Nanobody design against a DUF4242 domain-containing protein

The target, a DUF4242 domain-containing protein from Bacteroidota: MKKFVVERNLPGAGNLTPEELQQMSEVSCEAMKKLGKPYFWIQSFVTEDKIYCIHIAESEEVIREHARLGKFPVHSISEVKNIIDPLTSNPL

The starting nanobody, numbered sequentially along its chain: QLQLVESGGGLVQAGGSLRLSCTASGSTYQMGWFRQGPGKEREFVAVILVDSGDTYYVDSVKGRFTISRDNAKNTLYLQMNSLKSEDTAVYYCAAVSNGRDGSLYWGKGTRVTVSS

Co-folded model of the target and the binder:
Amino acid sequence: MKKFVVERNLPGAGNLTPEELQQMSEVSCEAMKKLGKPYFWIQSFVTEDKIYCIHIAESEEVIREHARLGKFPVHSISEVKNIIDPLTSNPL
Amino acid sequence: QLQLVESGGGLVQAGGSLRLSCTASGSTYQMGWFRQGPGKEREFVAVILVDSGDTYYVDSVKGRFTISRDNAKNTLYLQMNSLKSEDTAVYYCAAVSNGRDGSLYWGKGTRVTVSS
Repeated sequence: MKKFVVERNLPGAGNLTPEELQQMSEVSCEAMKKLGKPYFWIQSFVTEDKIYCIHIAESEEVIREHARLGKFPVHSISEVKNIIDPLTSNPL
Repeated sequence: QLQLVESGGGLVQAGGSLRLSCTASGSTYQMGWFRQGPGKEREFVAVILVDSGDTYYVDSVKGRFTISRDNAKNTLYLQMNSLKSEDTAVYYCAAVSNGRDGSLYWGKGTRVTVSS
């Protein structure tokens, strides 16, 4: 199991209403159920024309299969190797 | 809302064993364990798919940890054998709801300390 950042190009994403975001989330959750493989949706960041999704899955191929089931765009998939924050500058 | 309650954590010597439990208040389609060691991010440990019974593990625990589920009790287990000091962490139960939203839910965690 690996953590991924999935970049999705979605023009006008920043203008989606709460109802539209809810419907997209439902489609993603239904695609997760259809996948038949472990899949954890951690969080998604919706920007003006892009969505950045944080998922845990076995491989990039699983991310692409989920995207096909939900008809979600995939621009890039990157494996997370490390996480840093201000505490990384001052480890305990 | 789905509620998860973990138990079974404690202090154990290296080479020892513990069994963690997690009871879910509602229907799930996958359940798993994550852990957070001191100064580390929360990492994946193991998951079971409810329908197929298929199990998946992080490489560092393969052959030592066994995930299982009692469907009648809606309870998830993690049998941890041959424990090492690097297994010291707070262990979190995670579940994906069978509800409409398919949301990811977390327990409060149970602490496991492995001493040498």

All structures and outcomes here come from computed predictions of the interface, not from measurements.

1. What do Val47Ala and Leu49Val do to the starting nanobody? Predicted affinity decreases sharply. Val47 originally rests against target Pro38 and Phe40, and Leu49 against target Lys37 and Pro38. The variant cannot be placed reliably, perhaps because its shorter side chains cover less of this surface. The starting design remains the template, the best design so far.

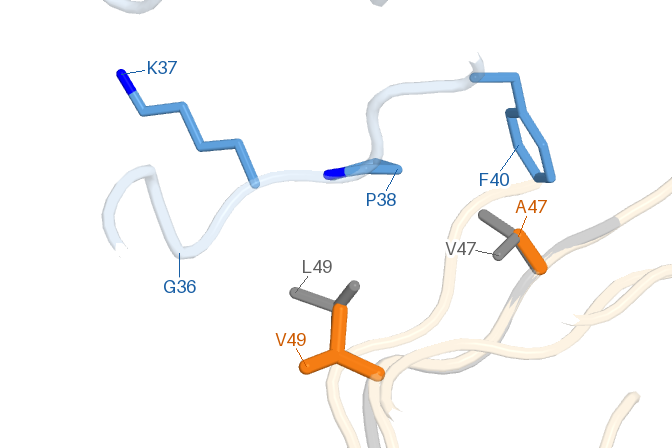
Val47Ala and Leu49Val overlaid on the template's pose near target Lys37, Pro38 and Phe40, with old side chains gray, new ones orange and target residues blue. Each close-up shows one of several predicted models, with close polar atoms joined by dashes; a bond that most other predictions lack is treated as absent in the text.

2. How do Gln30Val and Asn98Asp fare? They bring a large predicted loss and are dropped. Gln30 hydrogen-bonds to the backbone of target Tyr39 and lies against target Phe40, while Asn98 has a backbone hydrogen bond with target Lys33. No dependable pose emerges, but valine's lack of a hydrogen-bonding side chain may contribute.

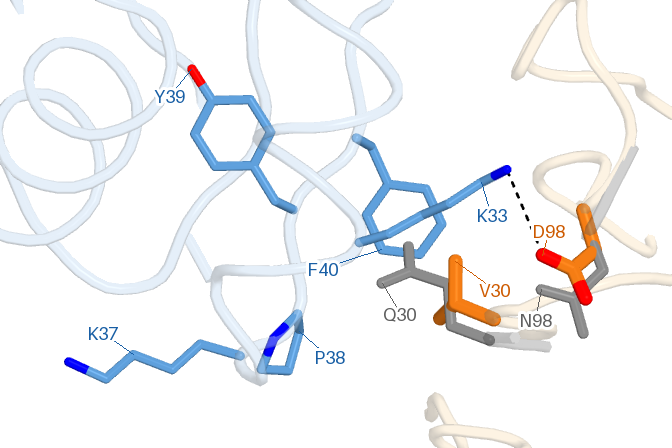
Gln30Val and Asn98Asp with target Lys33, Tyr39 and Phe40.

3. What follows from Asp101Gly and Gly102Gln? Predicted affinity is essentially unchanged, and the template stays. Both original residues only graze the target helix. Gln102 now packs against target Cys29 and Lys33, but binder Gly99 loses its backbone hydrogen bond to that lysine, so the effects may cancel.

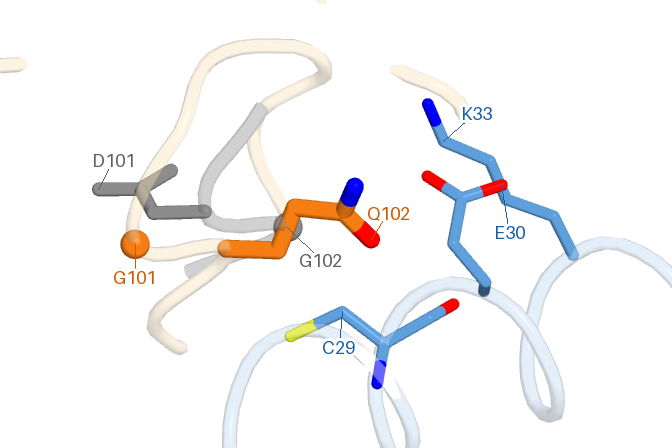
Asp101Gly and Gly102Gln beside target Cys29 and Lys33.

4. What happens with Tyr29Met and Gln30Trp? The pair is predicted to impair binding and is not kept. Tyr29 lies against Met32 and Lys33 of the target helix, and Gln30 bonds to the target loop that follows. Losing either the phenol ring or the amide could explain the variant's uncertain placement.

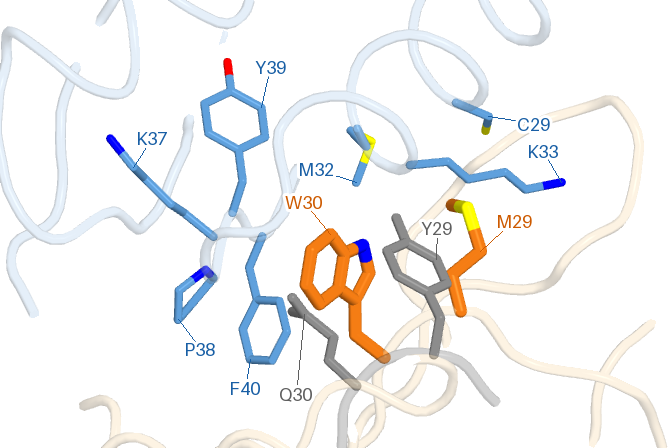
Tyr29Met and Gln30Trp near target Met32, Lys33, Tyr39 and Phe40.

5. How does the template respond to Leu49Met and Val96Thr? Predicted affinity increases, and both replacements are carried forward. Like leucine, Met49 meets target Lys37 and Pro38, and its flexible, unbranched chain may fit that loop better. Thr96 keeps valine's light contact with target Met32 and Phe40 but not Tyr39. These similar contacts do not reveal which replacement helps.

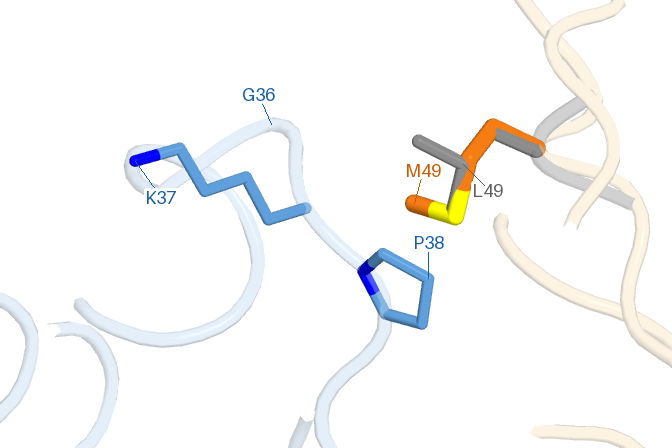
Leu49Met beside target Gly36, Lys37 and Pro38.

6. What is the effect of Ser97Val and Asn98His? The predicted loss is large, so the template stands. Position 97 gives up a faint contact with target Lys33. His98 leans on that lysine, but the backbone hydrogen bonds to it from binder positions 98 and 99 disappear. New packing between binder Arg100 and target Glu26 apparently cannot compensate.

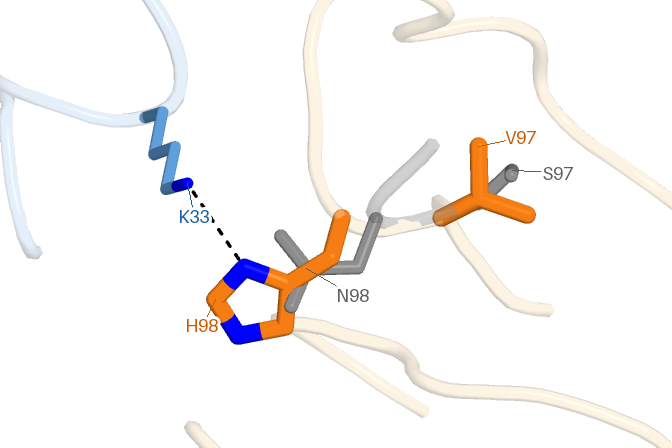
Ser97Val and Asn98His with target Lys33.

7. What do Thr28Ile, Arg100Pro and Ser103Gly do together? They are predicted to improve binding and enter the template. None of the new residues holds a steady contact, and Arg100's salt bridge to target Glu26 is gone. However, binder Tyr29 gains hydrogen bonds to the backbone of target Met32 and Gly36, and packs against the latter. The benefit may be indirect, perhaps through proline and glycine reshaping the binder's CDR3 loop.

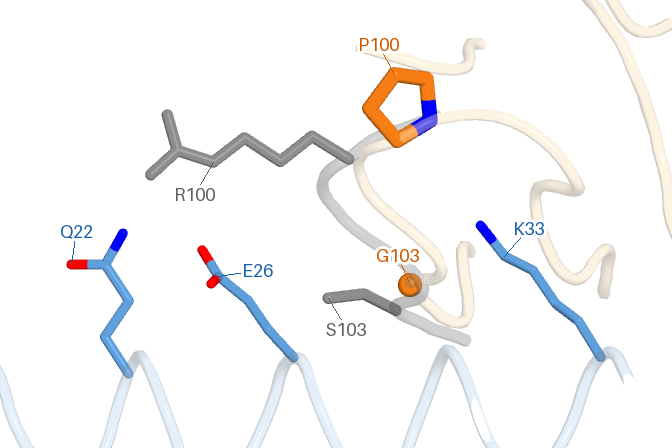
Arg100Pro and Ser103Gly with target Gln22, Glu26 and Lys33.

8. Where do Val50Trp and Asp54Ser lead? This round gives a predicted gain, and the variant becomes the template. Neither position touches the target consistently before or after, so the contacts leave the gain unexplained.

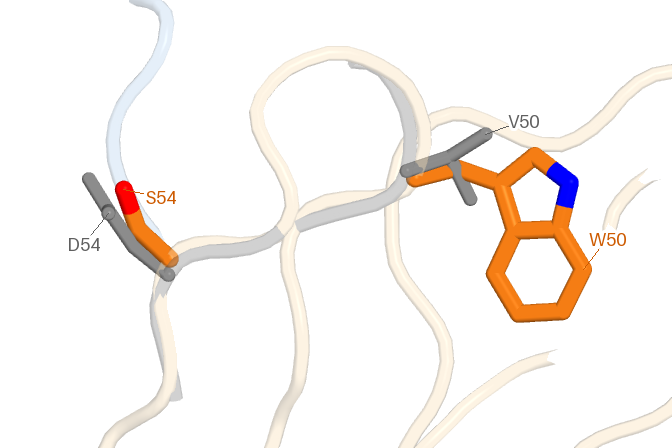
Val50Trp and Asp54Ser, with no target residue near enough to draw.

9. What comes of Gln30Lys and Met49Thr? Predicted affinity decreases steeply, and neither is retained. The variant has no reliable pose. Lysine replaces the amide at the backbone of target Tyr39 with a charge, while threonine may be too short to cover target Lys37 and Pro38.

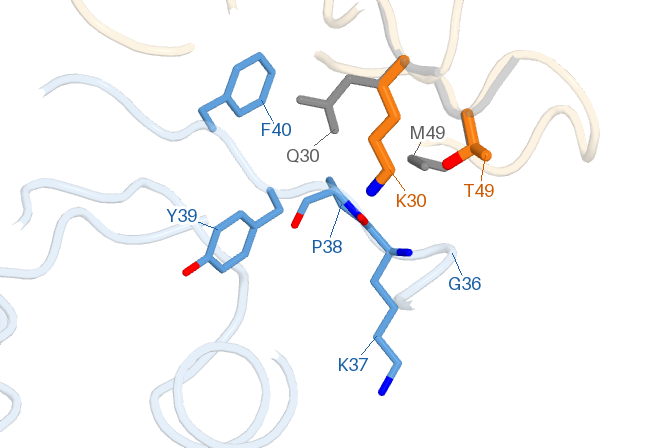
Gln30Lys and Met49Thr on the template's pose, near target Lys37, Pro38, Tyr39 and Phe40.

10. How do Met49Phe and Asn98Asp compare with the template? They show a large predicted loss and are discarded. With placement uncertain, one possibility is that a rigid ring fits target Lys37 and Pro38 less well than methionine. Asn98 by now only brushes target Lys33, but Asn98Asp also features in the loss of round 2 and may contribute.

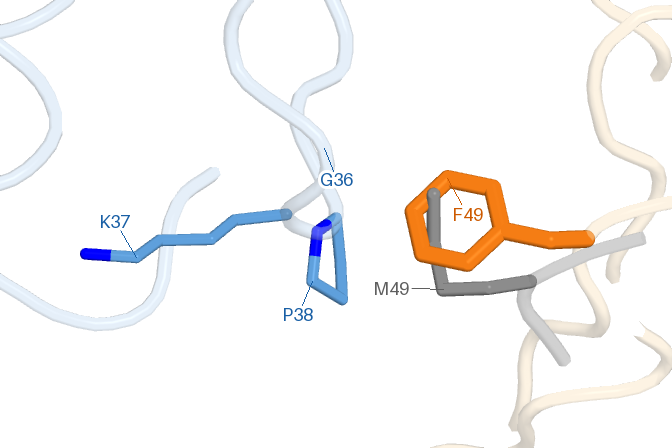
Met49Phe next to target Gly36, Lys37 and Pro38.

11. What about Met49Asp with Tyr56Met? They are predicted to impair binding severely, leaving the template as it is. Met49 and Tyr56 both lie against target Pro38, and Tyr56 also meets target Glu58. A charge beside the nonpolar proline, or removal of the aromatic ring, could explain why no convincing complex is modelled.

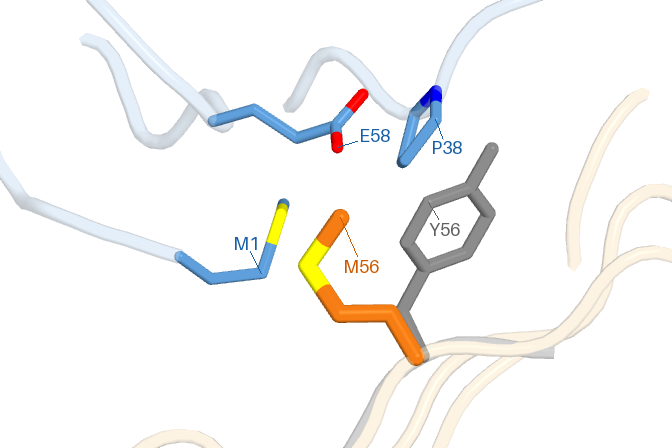
Tyr56Met overlaid on the template's pose near target Met1, Pro38 and Glu58.

12. What results from Gln30Tyr, Ser97Gln and Pro100Trp? A large predicted loss rules the set out. Ser97 and Pro100 only skim target Lys33, whereas Gln30 engages target Tyr39 and Phe40. All three replacements add bulk and might crowd the interface, though the pose is too uncertain to show this.

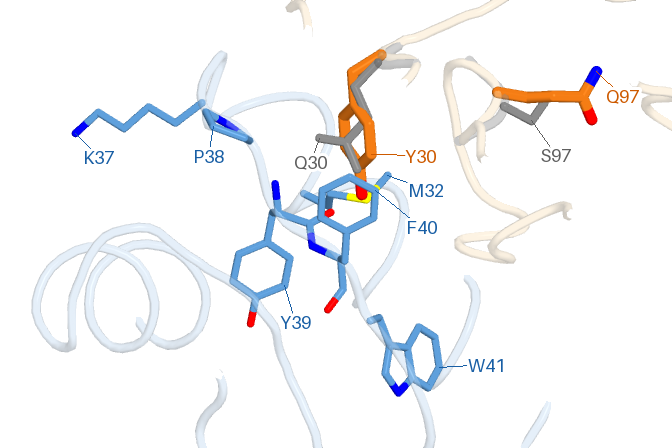
Gln30Tyr and Ser97Gln on the template's pose, with target Met32, Tyr39 and Phe40.

13. How do Tyr29Trp, Val47Ile and Pro100His perform? Predicted affinity decreases greatly, and the template holds. Tyr29 at this stage hydrogen-bonds to the backbone of target Met32, Gly36 and Lys37, an arrangement tryptophan is unlikely to reproduce. Isoleucine may also crowd target Pro38 and Phe40, and histidine removes proline's backbone constraint. No trustworthy pose distinguishes these possibilities.

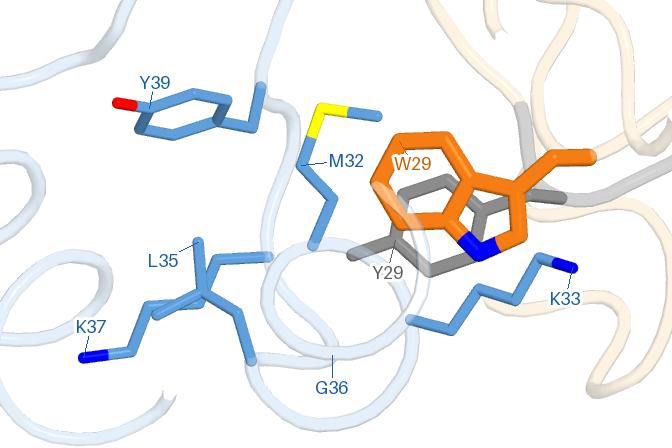
Tyr29Trp among target Met32, Lys33, Gly36 and Lys37.

14. What do Met49Lys and Asn98His bring? The result is a large predicted loss, and both are set aside. The binding geometry is unresolved, but Lys49 would put a positive charge by target Lys37, where methionine is neutral. Asn98His, near target Lys33, is also part of the loss in round 6, so either could be responsible.

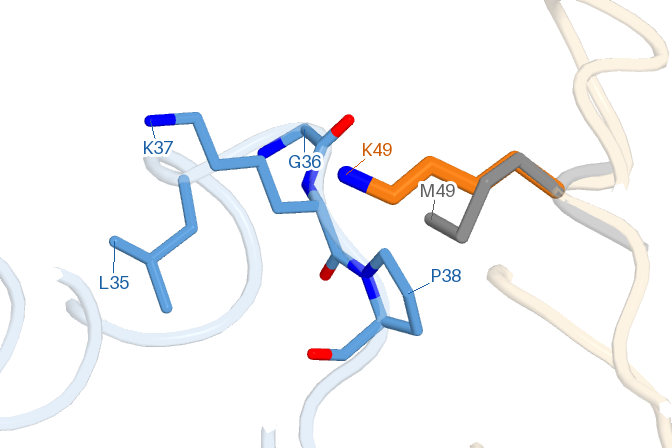
Met49Lys overlaid on the template's pose beside target Lys37 and Pro38.

15. What happens with Met49Trp, Asn98Gly and Asp101Tyr? They are predicted to impair binding strongly and are not adopted. Met49 packs against the target loop, while Asn98 and Asp101 make only glancing contact with target Lys33 and Cys29, respectively. An oversized residue at 49 or a more mobile CDR3 could account for the lack of a settled pose.

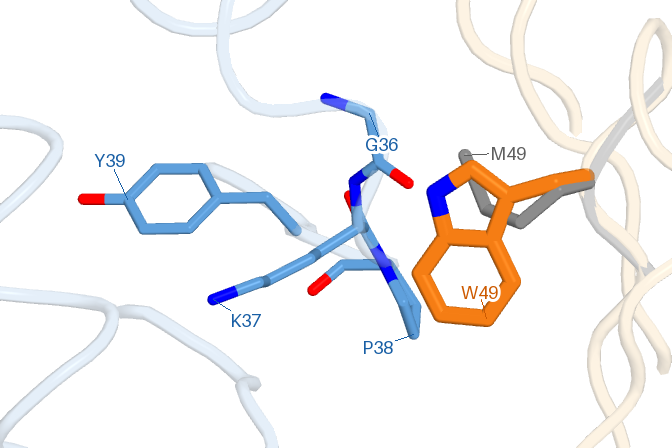
Met49Trp on the template's pose, near target Lys37, Pro38 and Tyr39.

16. How does the template respond to Tyr29Phe and Pro100Thr? Predicted affinity decreases sharply, so neither stays. Phe29 still meets target Lys33, but loses tyrosine's hydrogen bonds to the target backbone and its packing against target Met32 and Gly36. Binder Thr96 also stops packing against that methionine. Phenylalanine lacks only the hydroxyl, which suggests that group matters, although Thr100, itself without steady contact, could alter the binder loop.

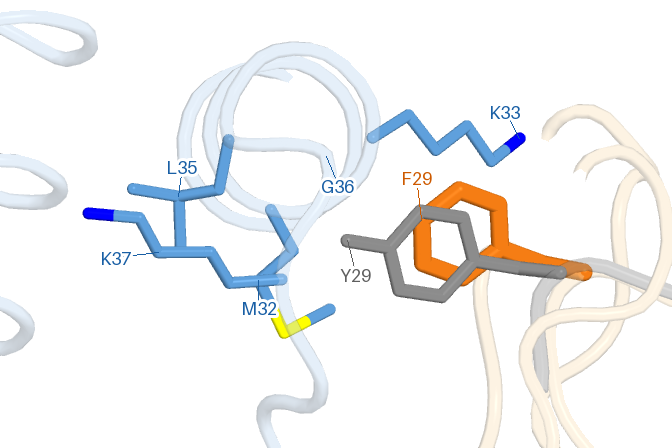
Tyr29Phe with target Met32, Lys33, Gly36 and Lys37.

17. What is the effect of Pro100Asp and Leu104Tyr? The predicted loss is large, and the template is unchanged. Leu104 sits against target Phe40, where tyrosine may be too big, and Pro100 lightly touches target Lys33. Aspartate might complement that lysine, but no reliable pose supports such a pairing.

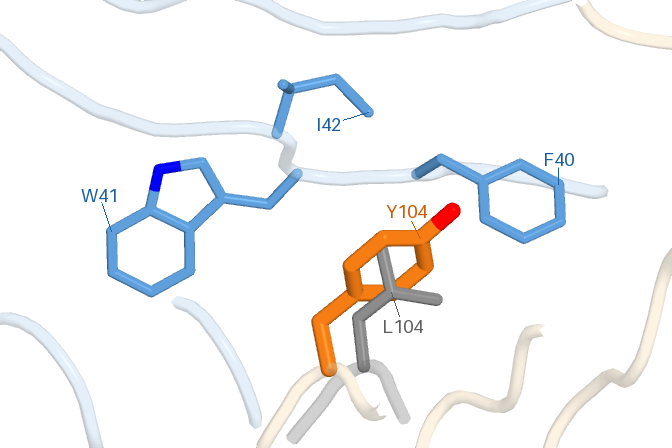
Leu104Tyr beside target Phe40, Trp41 and Ile42.

18. What follows from Gln30Phe, Val47Ile and Asn98Glu? Predicted affinity decreases greatly, and the set is dropped. The variant cannot be positioned with confidence. Phenylalanine's side chain cannot hydrogen-bond to target Tyr39, isoleucine adds bulk by target Pro38 and Phe40, and glutamate alters a marginal contact with target Lys33. Their separate effects are unknown.

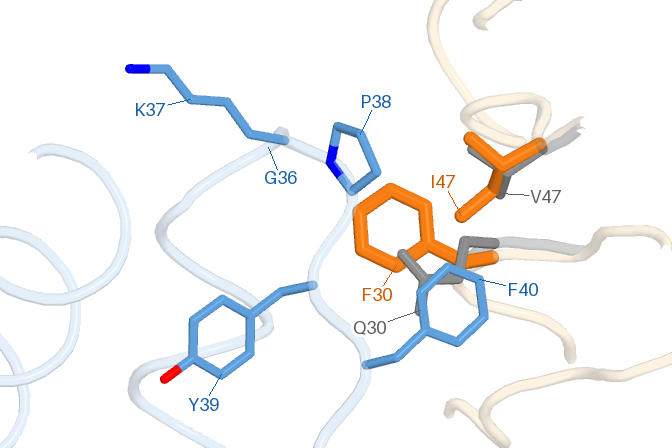
Gln30Phe and Val47Ile on the template's pose, with target Pro38, Tyr39 and Phe40.

The best design is the template from round 8, with a large predicted gain over the start and a confidently modelled interface. It carries Thr28Ile, Leu49Met, Val50Trp, Asp54Ser, Val96Thr, Arg100Pro and Ser103Gly.

Its sequence: QLQLVESGGGLVQAGGSLRLSCTASGSIYQMGWFRQGPGKEREFVAVIMWDSGSTYYVDSVKGRFTISRDNAKNTLYLQMNSLKSEDTAVYYCAATSNGPDGGLYWGKGTRVTVSS

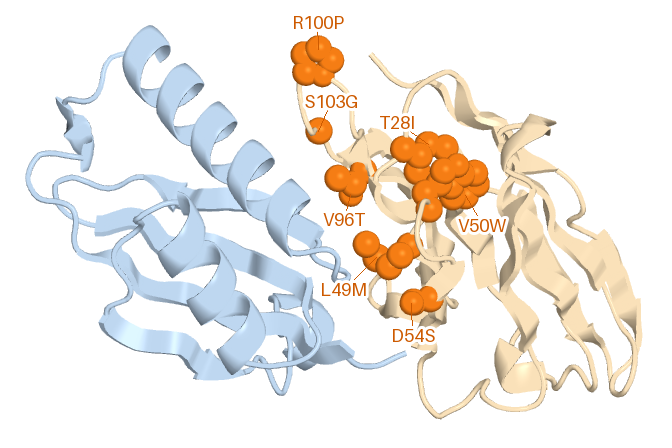
The final complex, with the target pale blue, the binder pale orange and side chains that differ from the start as orange spheres.

The predictions favor a binder that hydrogen-bonds to the target's backbone where its helix gives way to a loop. Tyr29 does so at target Met32, Gly36 and Lys37, and Gln30 at target Tyr39. Along the helix, Gly99 adds a backbone hydrogen bond with target Lys33, and Thr96 rests against target Met32.

They also favor nonpolar cover for two target rings: binder Phe34, Phe44, Val47 and Leu104 surround Phe40, while binder Val47, Met49 and Tyr56 meet Pro38. Position 49 appears to suit a medium-sized hydrophobic chain, methionine or leucine. Shorter, charged or aromatic residues there all accompany predicted losses, as does every replacement tried at binder positions 29, 30, 47, 56, 97, 98 and 104. Because replacements always come in groups, the case for avoiding any one of them is an inference.